The target is a TolC family protein from Christiangramia, possibly a single domain of it. The site is a largely helical surface mixing charged and hydrophobic side chains, and the binder is an antibody Fv.

Target sequence: MKLKLILLSIFLCFCTDLSSQKKLNRPSGIVGIKSIDSIVAQSFDLYDLLFDYETRIKEGELLCPEDICEVEKIFLNSENIIQEAIAAKVHFKKKNVITRTQATIHLEKAKRAVYYSRTASEKILLAQNVNYE

Starting binder: VH: EVQLQESGPSLVKPSQTLSLTCSVTGDSVSRGWWSWIRKFPGNKLEYMGYIAKQGDTYYHPSLKSRISITRDTSKNQYYLQLNSVTTEDTATYYCASFLPSVWGAGTTVTVSS VL: DIVLTQSPATLSVTPGDSVSLSCRASQSVDDSLHWYQQKSHESPRLLIKYAVTRVSGIPSRFSGSGSGTDFTLSINSVETEDFGMYFCQQGFDAFRTFGGGTKLEIK

The predicted pose of the binder on its target:
Amino acid sequence: MKLKLILLSIFLCFCTDLSSQKKLNRPSGIVGIKSIDSIVAQSFDLYDLLFDYETRIKEGELLCPEDICEVEKIFLNSENIIQEAIAAKVHFKKKNVITRTQATIHLEKAKRAVYYSRTASEKILLAQNVNYE
Amino acid sequence: EVQLQESGPSLVKPSQTLSLTCSVTGDSVSRGWWSWIRKFPGNKLEYMGYIAKQGDTYYHPSLKSRISITRDTSKNQYYLQLNSVTTEDTATYYCASFLPSVWGAGTTVTVSS
Amino acid sequence: DIVLTQSPATLSVTPGDSVSLSCRASQSVDDSLHWYQQKSHESPRLLIKYAVTRVSGIPSRFSGSGSGTDFTLSINSVETEDFGMYFCQQGFDAFRTFGGGTKLEIK
Repeated sequence: MKLKLILLSIFLCFCTDLSSQKKLNRPSGIVGIKSIDSIVAQSFDLYDLLFDYETRIKEGELLCPEDICEVEKIFLNSENIIQEAIAAKVHFKKKNVITRTQATIHLEKAKRAVYYSRTASEKILLAQNVNYE
Repeated sequence: EVQLQESGPSLVKPSQTLSLTCSVTGDSVSRGWWSWIRKFPGNKLEYMGYIAKQGDTYYHPSLKSRISITRDTSKNQYYLQLNSVTTEDTATYYCASFLPSVWGAGTTVTVSS
Repeated sequence: DIVLTQSPATLSVTPGDSVSLSCRASQSVDDSLHWYQQKSHESPRLLIKYAVTRVSGIPSRFSGSGSGTDFTLSINSVETEDFGMYFCQQGFDAFRTFGGGTKLEIK
């Protein structure tokens, strides 16, 4: 019992030291192209939810089955958003150079957020299946 | 310990449907995310697709029009169906976990007249 | 698709040699790069996940390094049971692709 309390205290100290990762930020404003602005919003809504789960895990929380179900939804939604983002150039390729540049910048930020979310959610889910290994 | 075993025909004629079964032991098929992977002659591996725990499926785009992955929780099995096969579908087929960290033994399927 | 190029295609060595196998991605895959071994008449076996994490039960002579586009699998003091094919695989995007493989064979 004493040793378990000491190990838990040491674990909590290490978790606080490891939790200092900077959060990705949404682009300021919108592009004005509905399909692009939707991809950006969905990407960062998903990322913000994932970031909250990662923070909770880094602080020592054990996720319940309902939380694992939500992380699974994050992964699956990220798969779909990534495919939409990869195909998105068609929605602005005929716009003026200013609009195309803005859409490209916002889309690249969205891609960073959703690719991160896919990988991070995958790692969380694979940790739950450690008994397969 | 989870174990995977493929079963199905070793010979399929062109234009027919290839149907393979993966039997899962050591855990419930409903708790895992399961994939099909094939190895062509010449050692090329292709990740064909997977079925998620919720039943959602994701497929390689080159196969999307002819592939189906399904499961049956009562039999603890999941399945590959590949329609309209050609000789280019000749391969060793593996069922596997998602990453995959667990592989079946593999089954060689030849597509030939 | 993300292309993974493995080199060399064939590596001939004597047991006891230390070797490095290369996998290069056509774009960054961050750390989402996995290594598999396939011996003759066997299923592939996962060795290293996420570039550097050795799977439980894999001998310590296997190690992985790299991130982004350039990845290495190292085998320190090759043993006779290590001969076979080695594949890298990326899990960064939805299309999850494999490299073409490196054959490790006895000299």

Numbering runs sequentially along each chain. Binder residues are marked heavy or light; all others belong to the target. Every structure, gain, loss and tie here is computed rather than measured. Each variant is built on, and compared with, the best design so far, the incumbent.

## Light 92

What does light F92I do in CDR-L3?

It comes out ahead in the prediction and becomes the incumbent. Like phenylalanine, isoleucine packs against Tyr115 and hydrogen-bonds to Arg118 through its backbone. The smaller hydrophobe may fit better, though the unchanged contacts cannot show why.

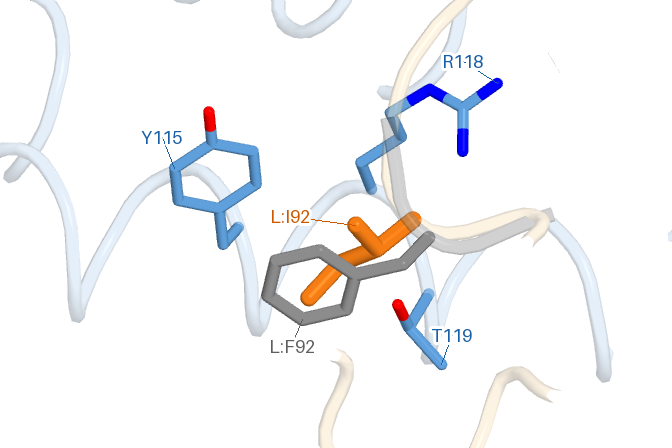
Light F92I beside Tyr115, Arg118 and Thr119, with the old side chain gray, the new orange and target residues blue. Dashes in these pictures mark polar contacts in a single prediction; the text goes by what most predictions agree on, which may be fewer bonds.

## Light 31

Does light D31E matter in CDR-L1?

The prediction barely moves, so the incumbent stays. The longer acid keeps the salt bridge to Lys123 and also reaches Thr119, without evident benefit.

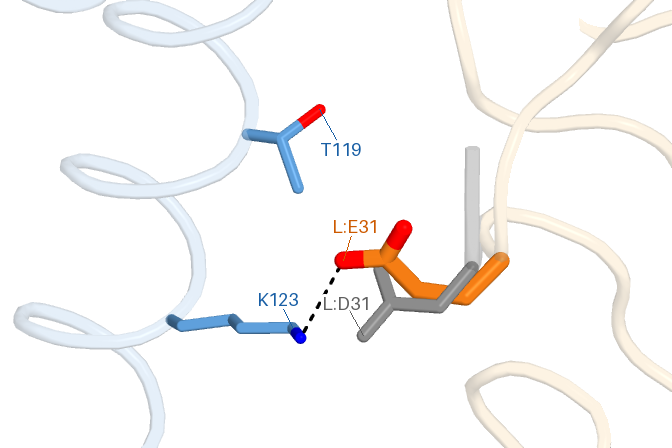
Light D31E with Thr119 and Lys123.

## Both tyrosines at 50

What follows from heavy Y50W, light D31N and light Y50G?

They are expected to hurt badly, and no reliable pose emerges. Previously, heavy Tyr50 hydrogen-bonded to Glu79, light Asp31 paired with Lys123, and light Tyr50 bonded to Glu122 while lying against Lys123 and Leu126. Disturbing any of these could be responsible.

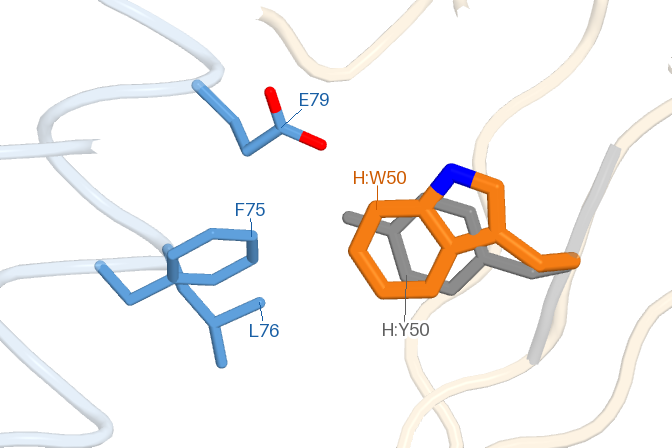
Heavy Y50W laid onto the earlier pose, near Phe75, Leu76 and Glu79.

## The same three positions

How about heavy Y50N, light D31T and light Y50R?

This variant falls far behind in the prediction, also without a dependable pose. Both aromatic rings and the acid disappear, and the new arginine might repel Lys123, but the effects cannot be separated.

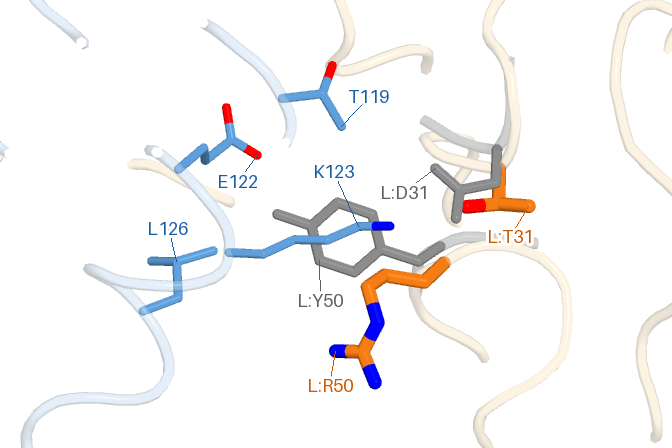
Light Y50R and D31T laid onto the earlier pose, near Thr119, Glu122, Lys123 and Leu126.

## Heavy 54 and 98

What happens with heavy Q54S and F98L?

The pair is predicted to stabilize the complex and is carried forward. In CDR-H2, serine gives up glutamine's hydrogen bond to Glu72 and only grazes Leu76. In CDR-H3, leucine keeps Phe75 but leaves Glu122. Meanwhile heavy Trp33 reaches Tyr132, and light Lys49 pairs with Glu133. Smaller side chains may let the loops settle, though neither mutation earns individual credit.

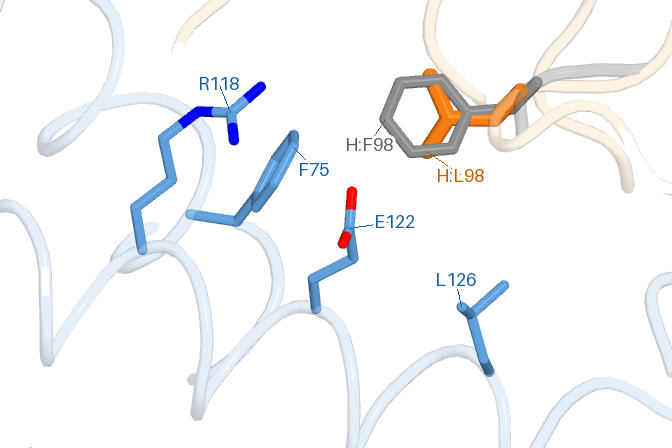
Heavy F98L with Phe75, Arg118, Glu122 and Leu126.

## Heavy 31, 50 and 58

How do heavy R31Y, Y50H and Y58I fare?

They come out behind in the prediction. Heavy 31 stays peripheral, and isoleucine keeps the old contacts with Leu76 and Glu79. Histidine still hydrogen-bonds to Glu79 but no longer packs against it, while heavy Trp33 loses Tyr132. Reduced packing is a plausible cause.

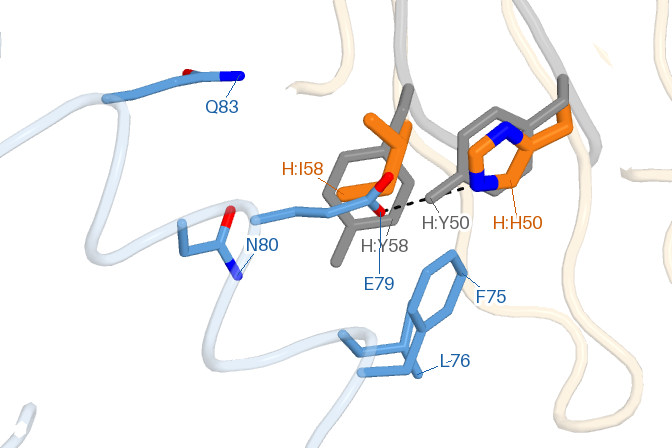
Heavy Y58I and Y50H near Phe75, Leu76, Glu79 and Gln83.

## Heavy 53

What does heavy K53I do alone?

It is predicted to destabilize the complex severely, leaving no trustworthy pose. This CDR-H2 lysine lay against Glu72 and formed a salt bridge with it. Isoleucine offers neither the charge nor the reach, which likely explains the loss.

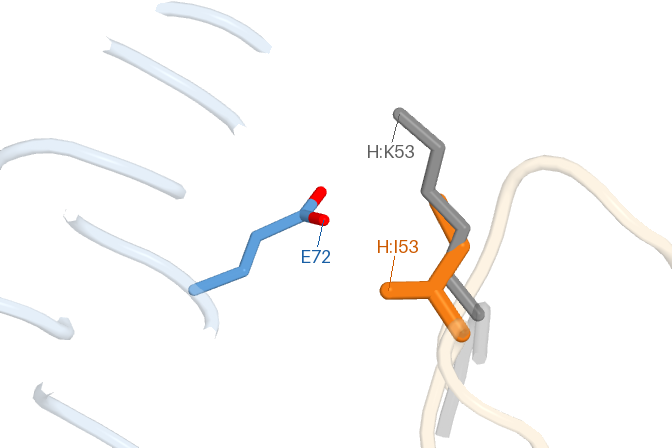
Heavy K53I laid onto the earlier pose, beside Glu72.

## Heavy 32 and 33, light 94

What comes of heavy G32N, heavy W33L and light A94N?

They are expected to help, and this becomes the incumbent. In CDR-H1, heavy Asn32 brushes Leu126, while heavy Leu33 trades tryptophan's contacts with Glu72, Phe75, Leu76 and Tyr132 for Leu125. Light Asn94 hydrogen-bonds to Arg118 and, through its backbone, to Glu79, residues that alanine hardly reached.

The pose shifts: heavy Tyr50 exchanges its Glu79 bond for packing on Phe75 and Leu76, and heavy Lys53 loses its salt bridge. Repacking and the new polar bonds may both contribute.

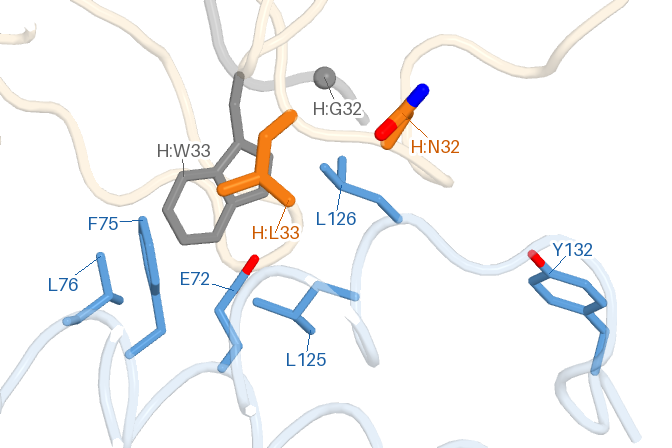
Heavy W33L and G32N near Glu72, Phe75, Leu76, Leu125, Leu126 and Tyr132.

## Heavy 33 and 53, light 50

Where do heavy L33M, heavy K53N and light Y50D lead?

The variant lands far behind in the prediction, in a different pose. Heavy 33 leaves Leu125 for Ile81 and Glu84, and heavy 53 leaves Ile68, Glu72 and Leu125 for Gln42. Light 50 loses Thr119, Glu122 and Lys123, its new acid sitting unfavorably near Glu79. The original anchoring appears lost.

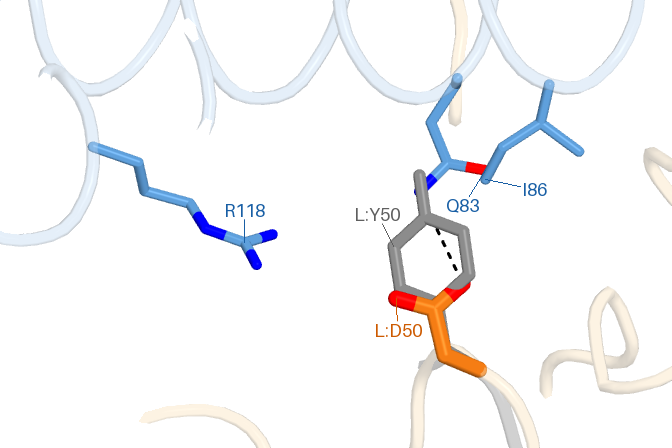
Light Y50D near Gln83, Ile86 and Arg118, with the old binder laid onto the new pose.

## Light 92 again

What about light I92V?

It is expected to hurt. Valine still meets Tyr115, but light Gln27 loses Ile86, and relief of a like-charge contact between light Asp93 and Glu79 does not compensate. Since isoleucine also beat phenylalanine, an intermediate size seems to suit this spot.

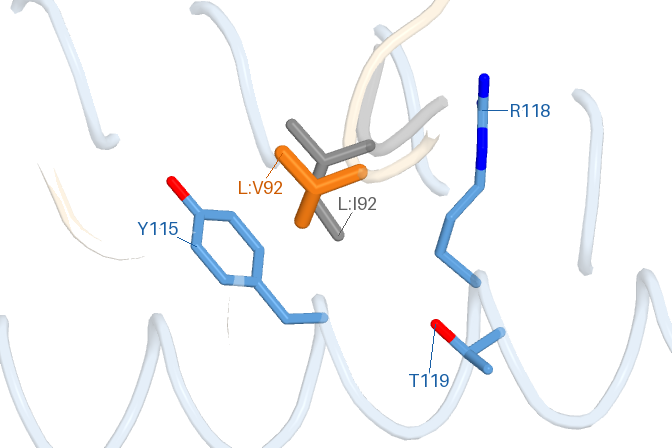
Light I92V with Tyr115, Arg118 and Thr119.

## Heavy 31, 53 and 56

What is the effect of heavy R31Q, K53Y and D56E?

The predicted complex is greatly destabilized, and the pose shifts. None of the replacements holds a steady contact. Heavy 31 releases Tyr132, heavy 53 releases Ile68, Glu72 and Leu125, and heavy 56 releases Leu76. Heavy Ala52 detaches too, suggesting that CDR-H2 loses its seat.

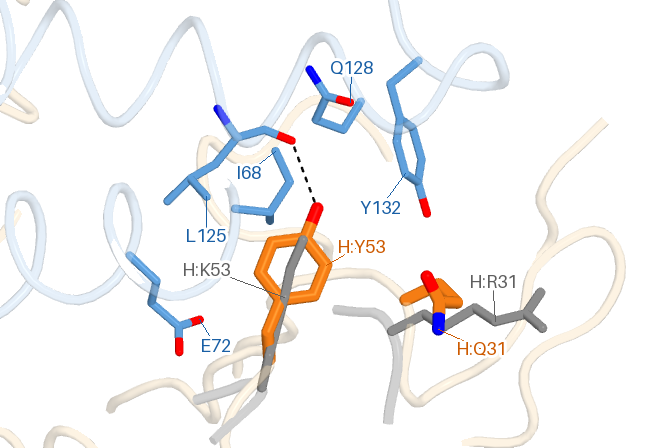
Heavy K53Y and R31Q near Ile68, Glu72, Leu125 and Tyr132.

## Heavy 50, light 28 and 50

How do heavy Y50A, light S28I and light Y50D compare?

They trail far behind in the prediction, with no credible pose. Light Ser28 only skimmed Tyr115, so the likelier causes are stripping the ring from Phe75 and Leu76 and putting an acid where tyrosine bonded to Glu122.

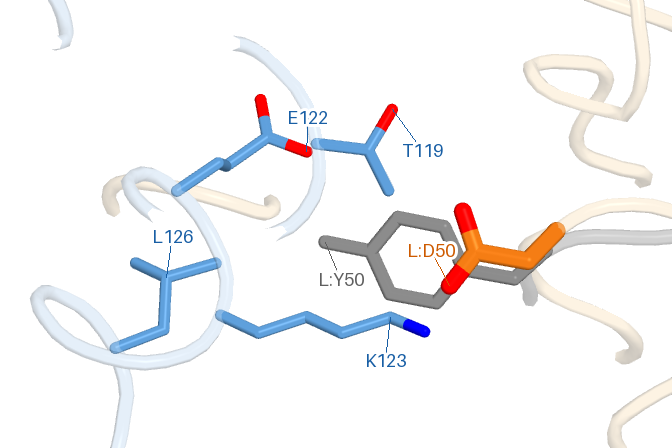
Light Y50D laid onto the earlier pose, near Thr119, Glu122, Lys123 and Leu126.

## Heavy 98, light 30 and 91

What do heavy L98R, light D30Y and light G91E bring?

A large loss is predicted, and the pose is unresolved. Arginine brings charge where leucine packed against Phe75, Glu122 and Leu126. Tyrosine adds bulk where aspartate met Tyr115, and glutamate may crowd glycine's space near Arg118 and Glu122. Any could be costly.

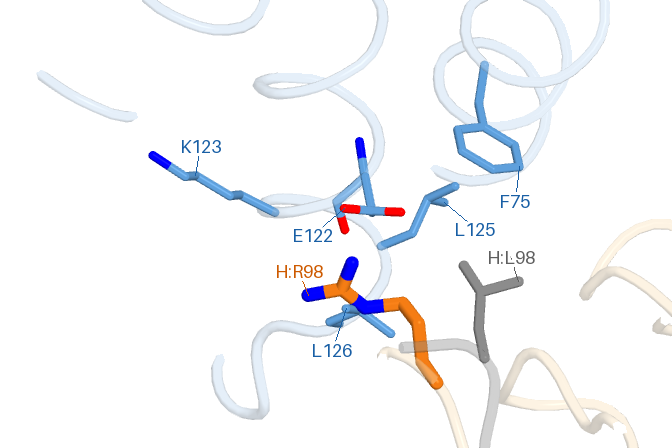
Heavy L98R laid onto the earlier pose, near Phe75, Glu122 and Leu126.

## Light 28

Does light S28Q change anything?

The prediction is about level, and the incumbent remains. Glutamine packs on Tyr115 where serine only skimmed it, and light Asp31 regains its Lys123 salt bridge. Extra contacts evidently need not improve a design.

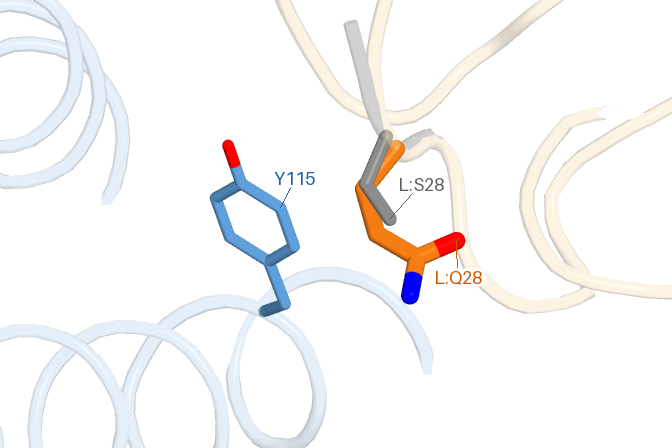
Light S28Q beside Tyr115.

## Light 93 and 95

What results from light D93I and F95S?

They tie in the prediction and are not kept. Isoleucine removes the like charge near Glu79 but gives up hydrogen bonds to Gln83 and Arg118, while light Ile92 gains a backbone bond to Arg118. Serine loses phenylalanine's faint touch on Gln83. Gains and losses may cancel.

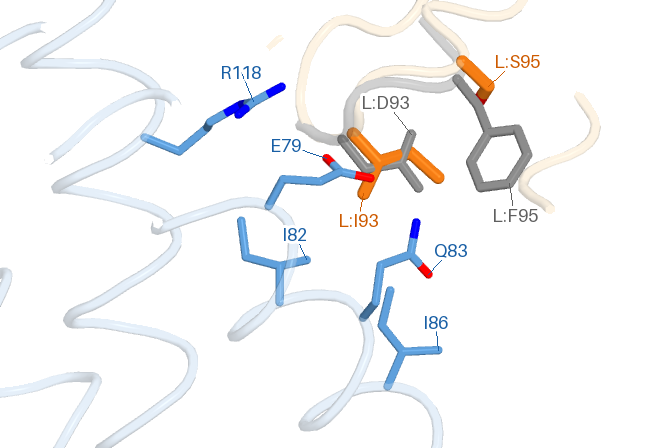
Light D93I and F95S near Glu79, Ile82, Gln83, Ile86 and Arg118.

## Heavy 33 and 53, light 94

How do heavy L33W, heavy K53R and light N94S perform?

They are expected to hurt considerably. Tryptophan returns to Glu72, Phe75 and Leu76, and serine preserves bonds to Glu79 and Arg118. Arginine forms a salt bridge with Glu72 but lacks lysine's contacts with Ile68 and Leu125. Heavy Tyr50 loses Phe75 and Leu76, perhaps displaced by tryptophan, so a salt bridge does not guarantee a good fit.

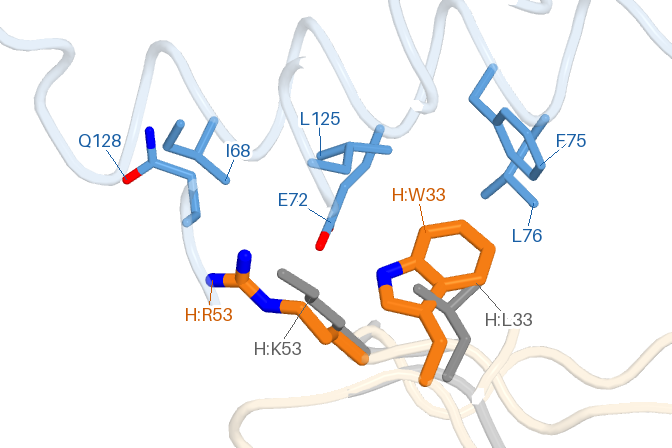
Heavy K53R and L33W near Ile68, Glu72, Phe75, Leu76 and Leu125.

## What the target wants

The best design carries heavy G32N, W33L, Q54S and F98L with light F92I and A94N. It comes out far ahead of the start in the prediction, with a confidently modelled interface.

Final binder: VH: EVQLQESGPSLVKPSQTLSLTCSVTGDSVSRNLWSWIRKFPGNKLEYMGYIAKSGDTYYHPSLKSRISITRDTSKNQYYLQLNSVTTEDTATYYCASLLPSVWGAGTTVTVSS VL: DIVLTQSPATLSVTPGDSVSLSCRASQSVDDSLHWYQQKSHESPRLLIKYAVTRVSGIPSRFSGSGSGTDFTLSINSVETEDFGMYFCQQGIDNFRTFGGGTKLEIK

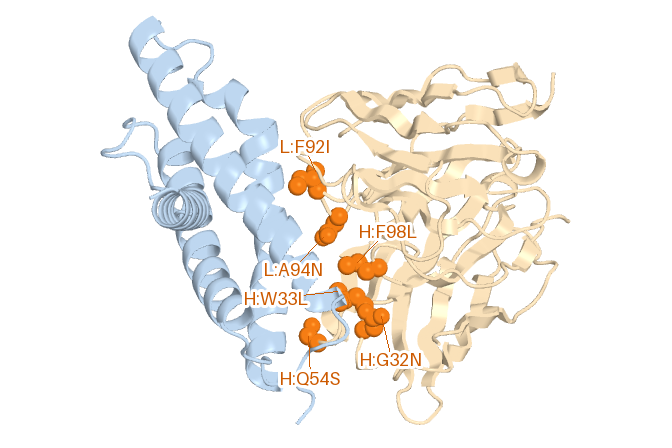
The final complex, target pale blue and binder pale orange, with changed side chains as orange spheres.

The predictions favor medium-sized hydrophobes: light Ile92 on Tyr115, heavy Leu33 on Leu125, and heavy Leu98 on Phe75 and Leu126. They favor lysine at heavy 53, reaching Ile68, Glu72 and the Leu125 backbone, and tyrosines at heavy 50, over Phe75 and Leu76, and light 50, bonded to Glu122. Small polar residues complete the modelled interface, heavy Ser54 at Glu72 and light Asn94 at Glu79 and Arg118, alongside light Arg96's salt bridge to Glu122.

The predictions argue against replacing heavy Lys53 or shrinking light 92 to valine. Replacing either tyrosine, restoring heavy Trp33 or putting a charge at heavy 98 also looks costly, although that evidence comes only from combined mutations.